Redesigning an antibody Fv against IntB

The target is the core-binding (CB) domain of the putative protein IntB from Escherichia coli: RTFKEVAIEWHGTNKKWSEDHAHRVLKSLEDNLFAALGERNIAELKTRDLLAPIKAVEMSGRLEVAARLQQRTTAIMRYAV

The starting Fv, numbered sequentially along each chain, is: VH: EVKLHQSGAELVNPGASVKISCKAPGYYFSFYNMEWVKQRPGHGLEWIGEINPYVGKTNYNEKFKDKATFTADTSSNTAYMQLSSLTSDDSAVYYCAKKFKSYWGQGTTVTVSS VL: DIELTQSPSSMYASLGERVTITCKASQDVDDLLNWFQQKPGKSPKTLIYHADKLADGVPSRFSGSGSGQDYSLIISSLEFEDMGIYYCLQFDEWPYTFGGGTKLELK

Co-folded model of the target and the binder:
């Protein structure tokens, strides 16, 4: 199972999100994580692999986006267990 | 404006199969679940099940598990439902819907001849 | 399966009247309940999602309320175009289930 497959499955479990919020979360994952992580085997990902694209966002000055991505990545990895 | 476009009406013989298509525009089509719904006169609305086109995960109402099969083609933004071993009870209007929030297809009428 | 009982099954109402349609679930569905309108010969149209959120493009005379097992659809001032059948749907648990419908007719 790839990170993108698990993330999209996890995204669908959030039934209480508004349509707009659900879309913003999905777009943020697509824009910031899927290029680096999306096709990776989720079982082989290490903490450093997950943090690298988040740190890139943080270094670009988008601190709140980076914080949200870290929260979402943690939720996705917990869902994968 | 998002429009779900379903394939046209079908007149089929008992025992045959039919495949209904549901096409949606947009890059994000494959990432959201597509729901399938049956409507017979006098029987209201019944949820058949759902598919996530990108993941390929399906969830079926057990009532329809041996009747309906969902597939999707992400390259054409199309979800499909195949109905097998058709009987008169399968004569109905079938809808696709995206997450039950904003958009329903126009419906596909299936008529199983006697 | 979660049963949704709609009341009334049919009704007549006058233009400008306030209309209330109820949907009672056999268990708590945690506001994961939507309302749809279906006009003759047309596909269903989503009116309300998550119990009380107005869908895009739906007139503000429609509203939803309720929680737990008890939900209502309200039309504050009935218009001619509001004739049709109204359905509730729960999507808290599989299988997702619909109410039996409420046919609304103008006097």

All structures and outcomes here are computed predictions, and none has been checked by experiment.

Is VH Y54S likely to strengthen binding? No, it probably weakens it greatly. In the starting design, our template until a variant improves on it, VH Tyr54 of CDR-H2 rests against the target's helical residues Lys4, Glu5 and Ile8. With serine there, the Fv has no reliable predicted placement, plausibly because so short a side chain cannot cover that surface.

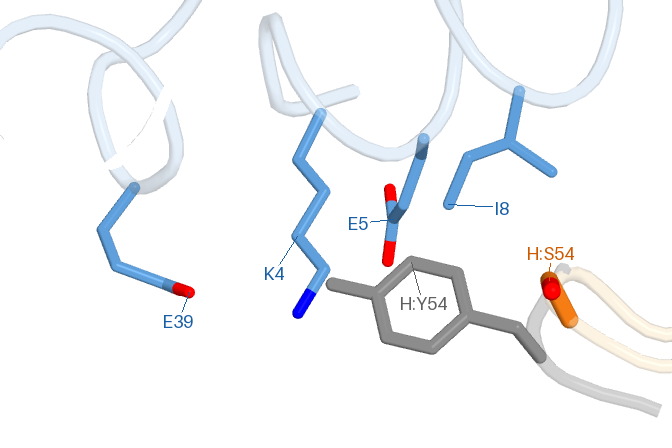
VH Y54S near target Lys4, Glu5 and Ile8, with the old side chain in gray, the new one in orange and target residues in blue. Dashes in these pictures mark polar contacts in a single prediction; the text counts only contacts that most of the models share.

Would a variant with VH Y28D and VL F91D be a stronger or a weaker candidate? Much weaker, the prediction suggests. In the template, VH Tyr28 of CDR-H1 lies against target His23 and Leu26, while VL Phe91 of CDR-L3 meets target Lys15 and hydrogen-bonds to it through its own backbone. Trading both rings for small, charged aspartates leaves the binding mode uncertain. Lost packing is a likely reason, though this pair cannot tell us which change matters more.

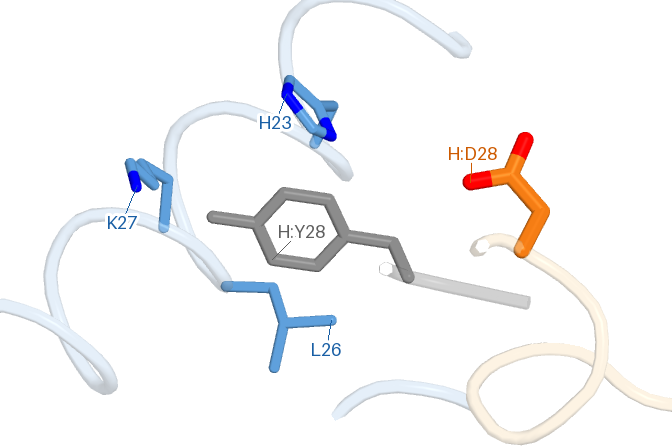
VH Y28D beside target His23, Leu26 and Lys27.

Does a variant with VH Y27D and VH Y32S retain less affinity than the template? Yes, it is predicted to retain far less. Both positions are in CDR-H1, where Tyr27 hydrogen-bonds to target Glu30 and Tyr32 sits against target His11 and Leu26. The variant finds no convincing fit. Aspartate may repel the glutamate and serine may leave a gap, but their effects cannot be separated here.

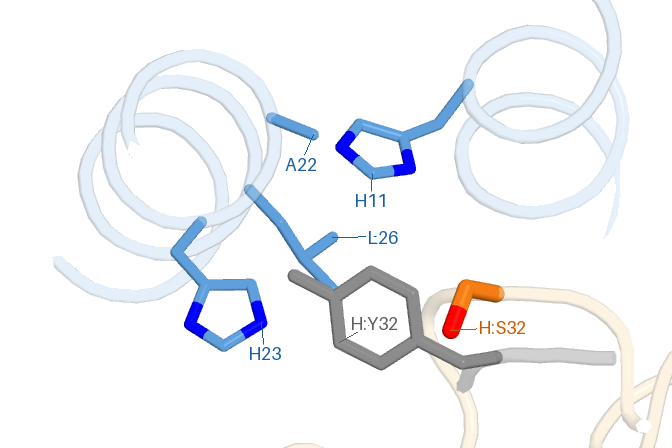
VH Y32S with target His11, Ala22, His23 and Leu26.

What is the expected outcome of VH Y28I together with VH Y54R? Probably much diminished binding. The changes remove one ring from target His23 and Leu26 and another from target Lys4, Glu5 and Ile8, and no dependable complex emerges. Isoleucine is hydrophobic and arginine could in principle pair with Glu5, yet together they seem to be poor substitutes for two flat aromatic faces.

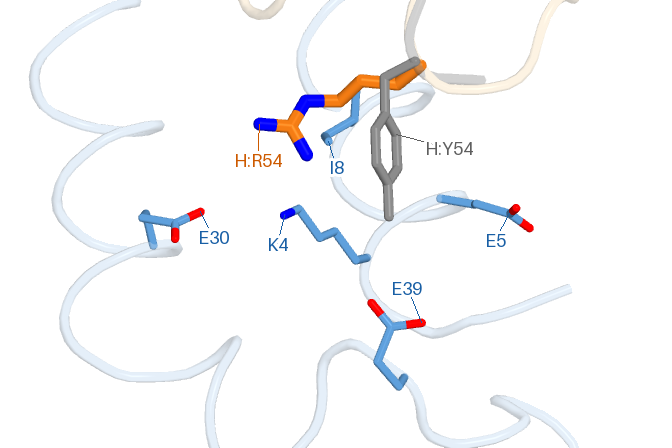
VH Y54R near target Lys4, Glu5 and Ile8, with the variant overlaid on the template's pose.

Is VH Y28H likely to strengthen binding? No, predicted binding falls sharply. Histidine keeps a ring where tyrosine meets target His23 and Leu26, but it is smaller and more polar, and the Fv's position becomes uncertain. A ring alone is apparently not enough.

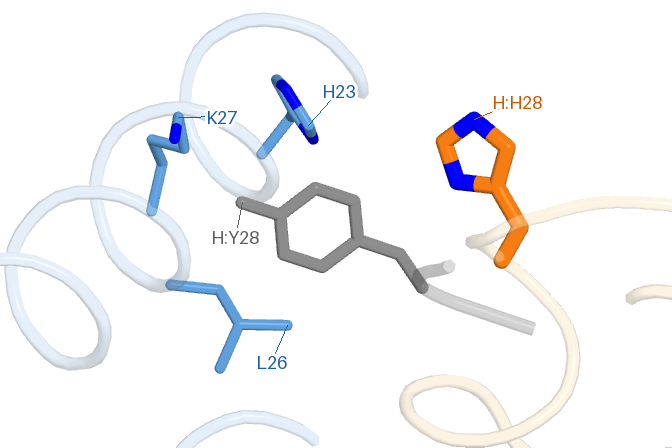
VH Y28H next to target His23, Leu26 and Lys27.

Would the VH Y54A variant be a stronger or a weaker candidate? Far weaker, by prediction. Alanine offers only a methyl group where tyrosine spans target Lys4, Glu5 and Ile8, and the complex is again poorly defined. Since alanine and serine both fare badly, the missing tyrosine looks more important than the polarity of its replacement.

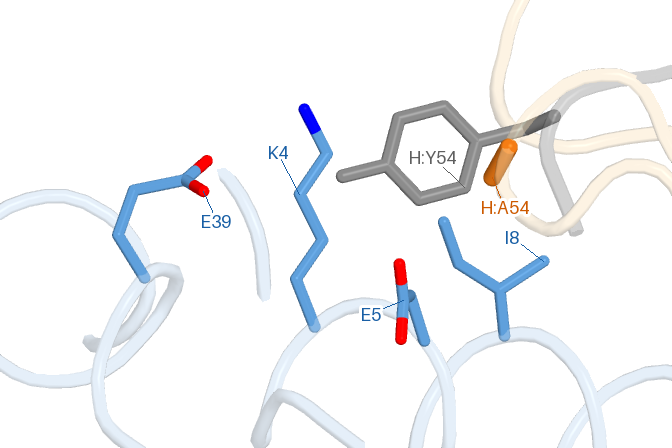
VH Y54A with target Lys4, Glu5 and Ile8.

Does the VH N52F variant retain less affinity than the template? Yes, its expected affinity is far lower. VH Asn52 in CDR-H2 only grazes target Ile8, so a larger hydrophobic residue might add packing. With phenylalanine, however, no trustworthy arrangement appears. The rigid ring may be the wrong size or shape for the space.

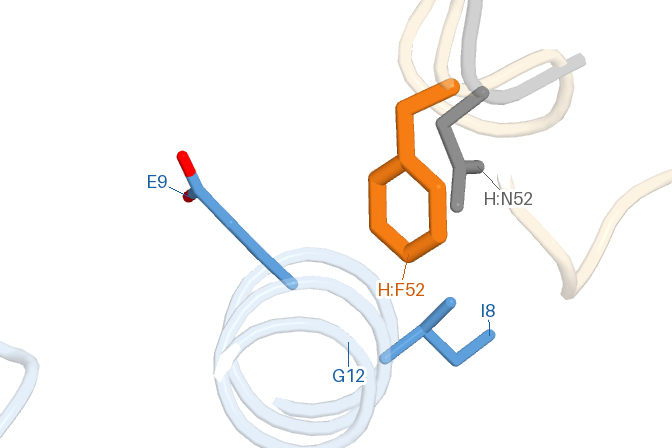
VH N52F near target Ile8, Glu9 and Gly12.

What should we expect from VH Y28D alone? Probably a large loss of binding, according to the prediction. A short carboxylate replaces the ring against target His23 and Leu26, and the Fv has no clear docking position. Charge is presumably a poor match for the leucine. This change is damaging even without VL F91D, whose own effect remains unknown.

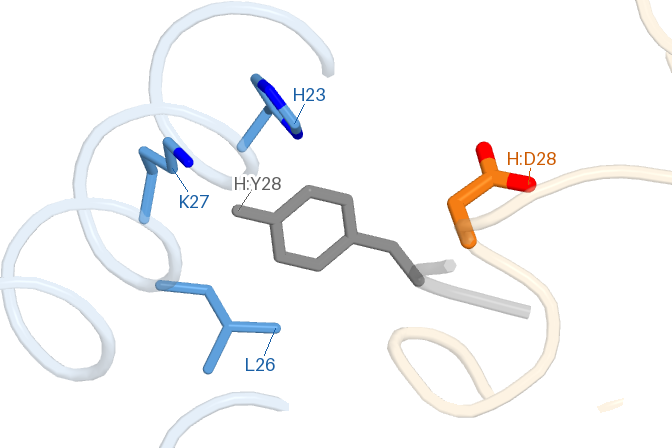
VH Y28D alongside target His23, Leu26 and Lys27.

Is VL L32Y likely to strengthen binding? No, it is predicted to weaken it considerably. VL Leu32 in CDR-L1 lies against Lys15 and Lys16 in a target loop. Tyrosine keeps both contacts, but nearby VL Asp30 stops packing against Lys16. The extra bulk may disturb the fit, although this small difference does not fully explain so large a drop.

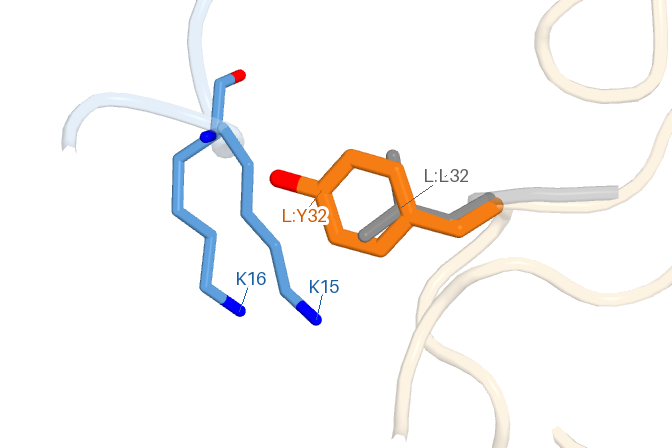
VL L32Y beside target Lys15 and Lys16, with the template overlaid on the variant's pose.

Would the VH Y54W variant be a stronger or a weaker candidate? Much weaker, as modelled. Tryptophan has ample aromatic surface for target Lys4, Glu5 and Ile8, yet it yields no credible bound structure. With both smaller and larger replacements doing poorly, this site appears to favor the particular shape of tyrosine.

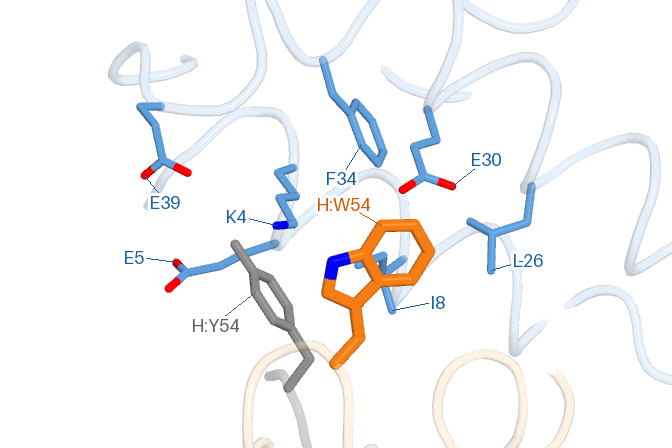
VH Y54W among target residues including Lys4, Glu5, Ile8 and Phe34.

Does a variant with VH F31Y and VL D31P retain less affinity than the template? No, it is predicted to hold more. In CDR-H1, VH Tyr31 keeps the phenylalanine's packing against target Lys4, Ile8 and Leu26 and, now bearing a hydroxyl, adds hydrogen bonds to target Lys4 and Glu30. In CDR-L1, VL Pro31 settles against target Lys16, whereas the aspartate has no lasting contact.

Neighboring VL Asp30 loses its packing and salt bridge with Lys16, but the gains apparently outweigh that cost. Neither change is tested alone, so the credit belongs to the pair, and both enter the template.

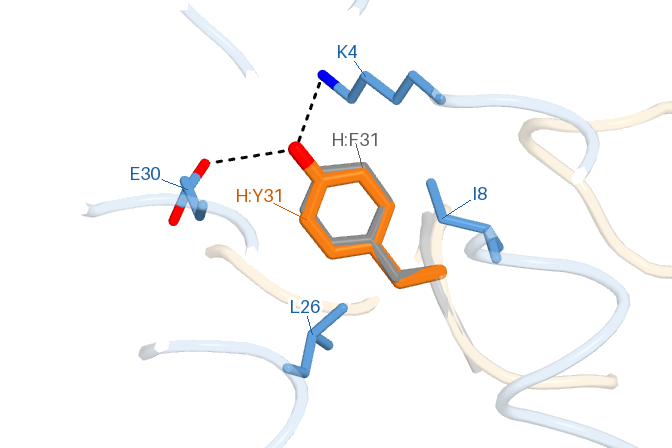
VH F31Y with target Lys4, Ile8, Leu26 and Glu30.

What is the expected outcome of VH N52L on this template? Probably improved binding. Where asparagine just brushes target Ile8, leucine packs against both Ile8 and Glu9. Being smaller and more flexible than phenylalanine, it may fill a space that the ring cannot, though the two are tried on different templates.

Some CDR-H1 contacts disappear: VH Tyr27 no longer packs against target Glu30, VH Tyr28 leaves target Leu26, and VH Tyr31 loses its hydrogen bond to Glu30. The balance is still favorable, and VH Leu52 joins the template.

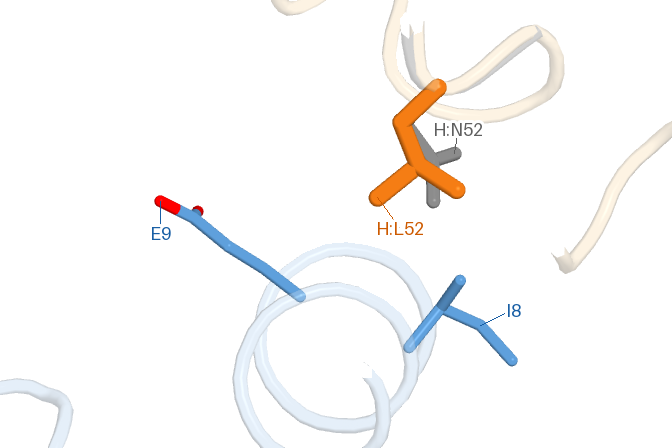
VH N52L beside target Ile8 and Glu9.

Is VL L32W likely to strengthen binding? No, computed binding is far weaker. Tryptophan touches target Lys15 and Lys16 as leucine does, but VL Pro31 loses Lys16, VL His50 loses its hydrogen bond to the Lys15 backbone, and VH Val55 loses target Ile8. As with tyrosine, a bulky ring seems to keep its own contacts at the expense of others.

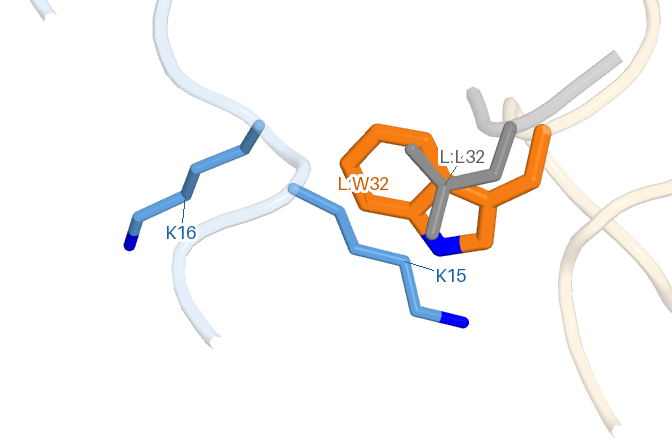
VL L32W next to target Lys15 and Lys16.

Would the VH S102T variant be a stronger or a weaker candidate? Neither; it is predicted to be about equivalent. VH Ser102 in CDR-H3 hydrogen-bonds to target Glu19 in the starting design but has no consistent contact in the current template. Threonine makes glancing contact with Glu19, and VH Tyr103 gains a hydrogen bond to it. These bring no clear benefit, so the template keeps serine.

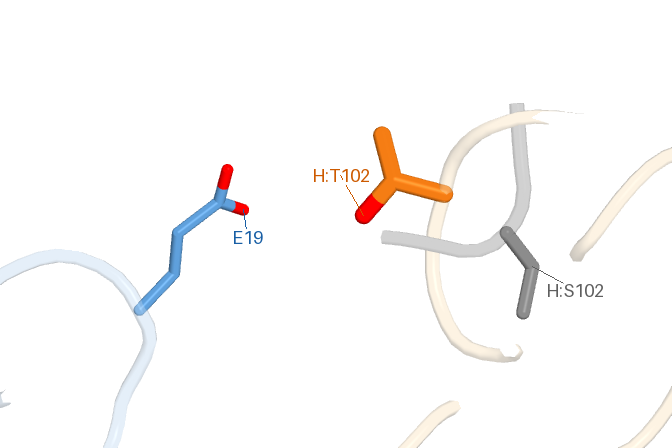
VH S102T near target Glu19.

Does a variant with VH S102T and VL W94F retain less affinity than the template? No, its predicted affinity is about the same. This time VH Thr102 hydrogen-bonds to target Glu19, while neither tryptophan nor phenylalanine at VL position 94 in CDR-L3 steadily engages the target. The new bond may do little more than replace one with water. Neither change is kept.

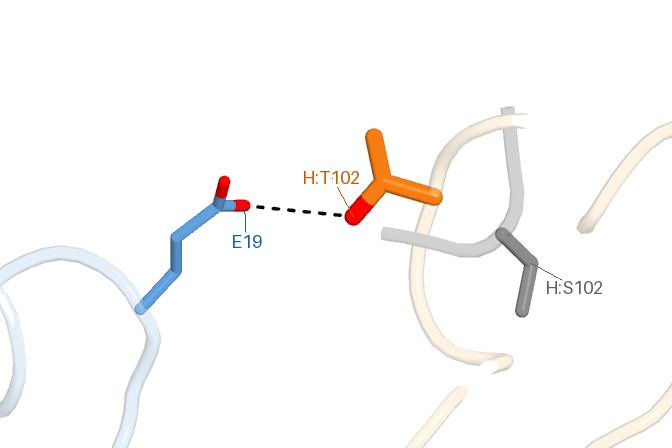
VH S102T and target Glu19 in the variant that also carries VL W94F.

The best design combines VH F31Y, VH N52L and VL D31P. It has a confidently modelled interface and is predicted to bind far better than the starting Fv.

Its sequence is: VH: EVKLHQSGAELVNPGASVKISCKAPGYYFSYYNMEWVKQRPGHGLEWIGEILPYVGKTNYNEKFKDKATFTADTSSNTAYMQLSSLTSDDSAVYYCAKKFKSYWGQGTTVTVSS VL: DIELTQSPSSMYASLGERVTITCKASQDVDPLLNWFQQKPGKSPKTLIYHADKLADGVPSRFSGSGSGQDYSLIISSLEFEDMGIYYCLQFDEWPYTFGGGTKLELK

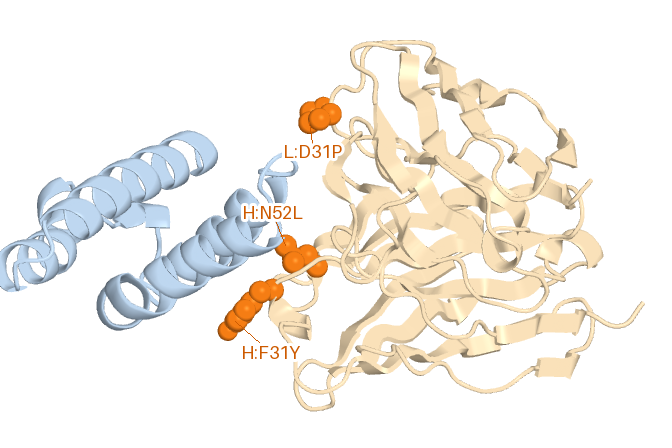
The whole final complex, with the target in pale blue, the binder in pale orange and side chains that differ from the start as orange spheres.

The predictions favor a binder that covers the target's helical surface around Ile8 and Leu26 with well-fitted aromatic and aliphatic side chains. In VH, that means tyrosines at 31, 32 and 54, leucine at 52 and valine at 55, with Lys57 forming a salt bridge to target Glu9. VH Tyr28 is also worth keeping: its contacts fade in the final design, but every replacement tried on the starting Fv does poorly.

At the target's Lys15 and Lys16, the favored design packs with VL Pro31, Leu32, His50 and Phe91 and with VH Phe100, while VL His50, Phe91 and Asp92 make hydrogen bonds involving backbone atoms. VL Pro31 and VH Tyr31 are supported only as a pair. VH Lys99 places a like charge near target Lys15, a possible liability that remains untested.

The predictions argue against replacing VH Tyr54 and against large rings at VH 52 or VL 32, and they show little to gain from extra hydrogen bonds to target Glu19. Above all, they favor keeping the existing aromatic contacts and adding modestly sized side chains where there is room to pack.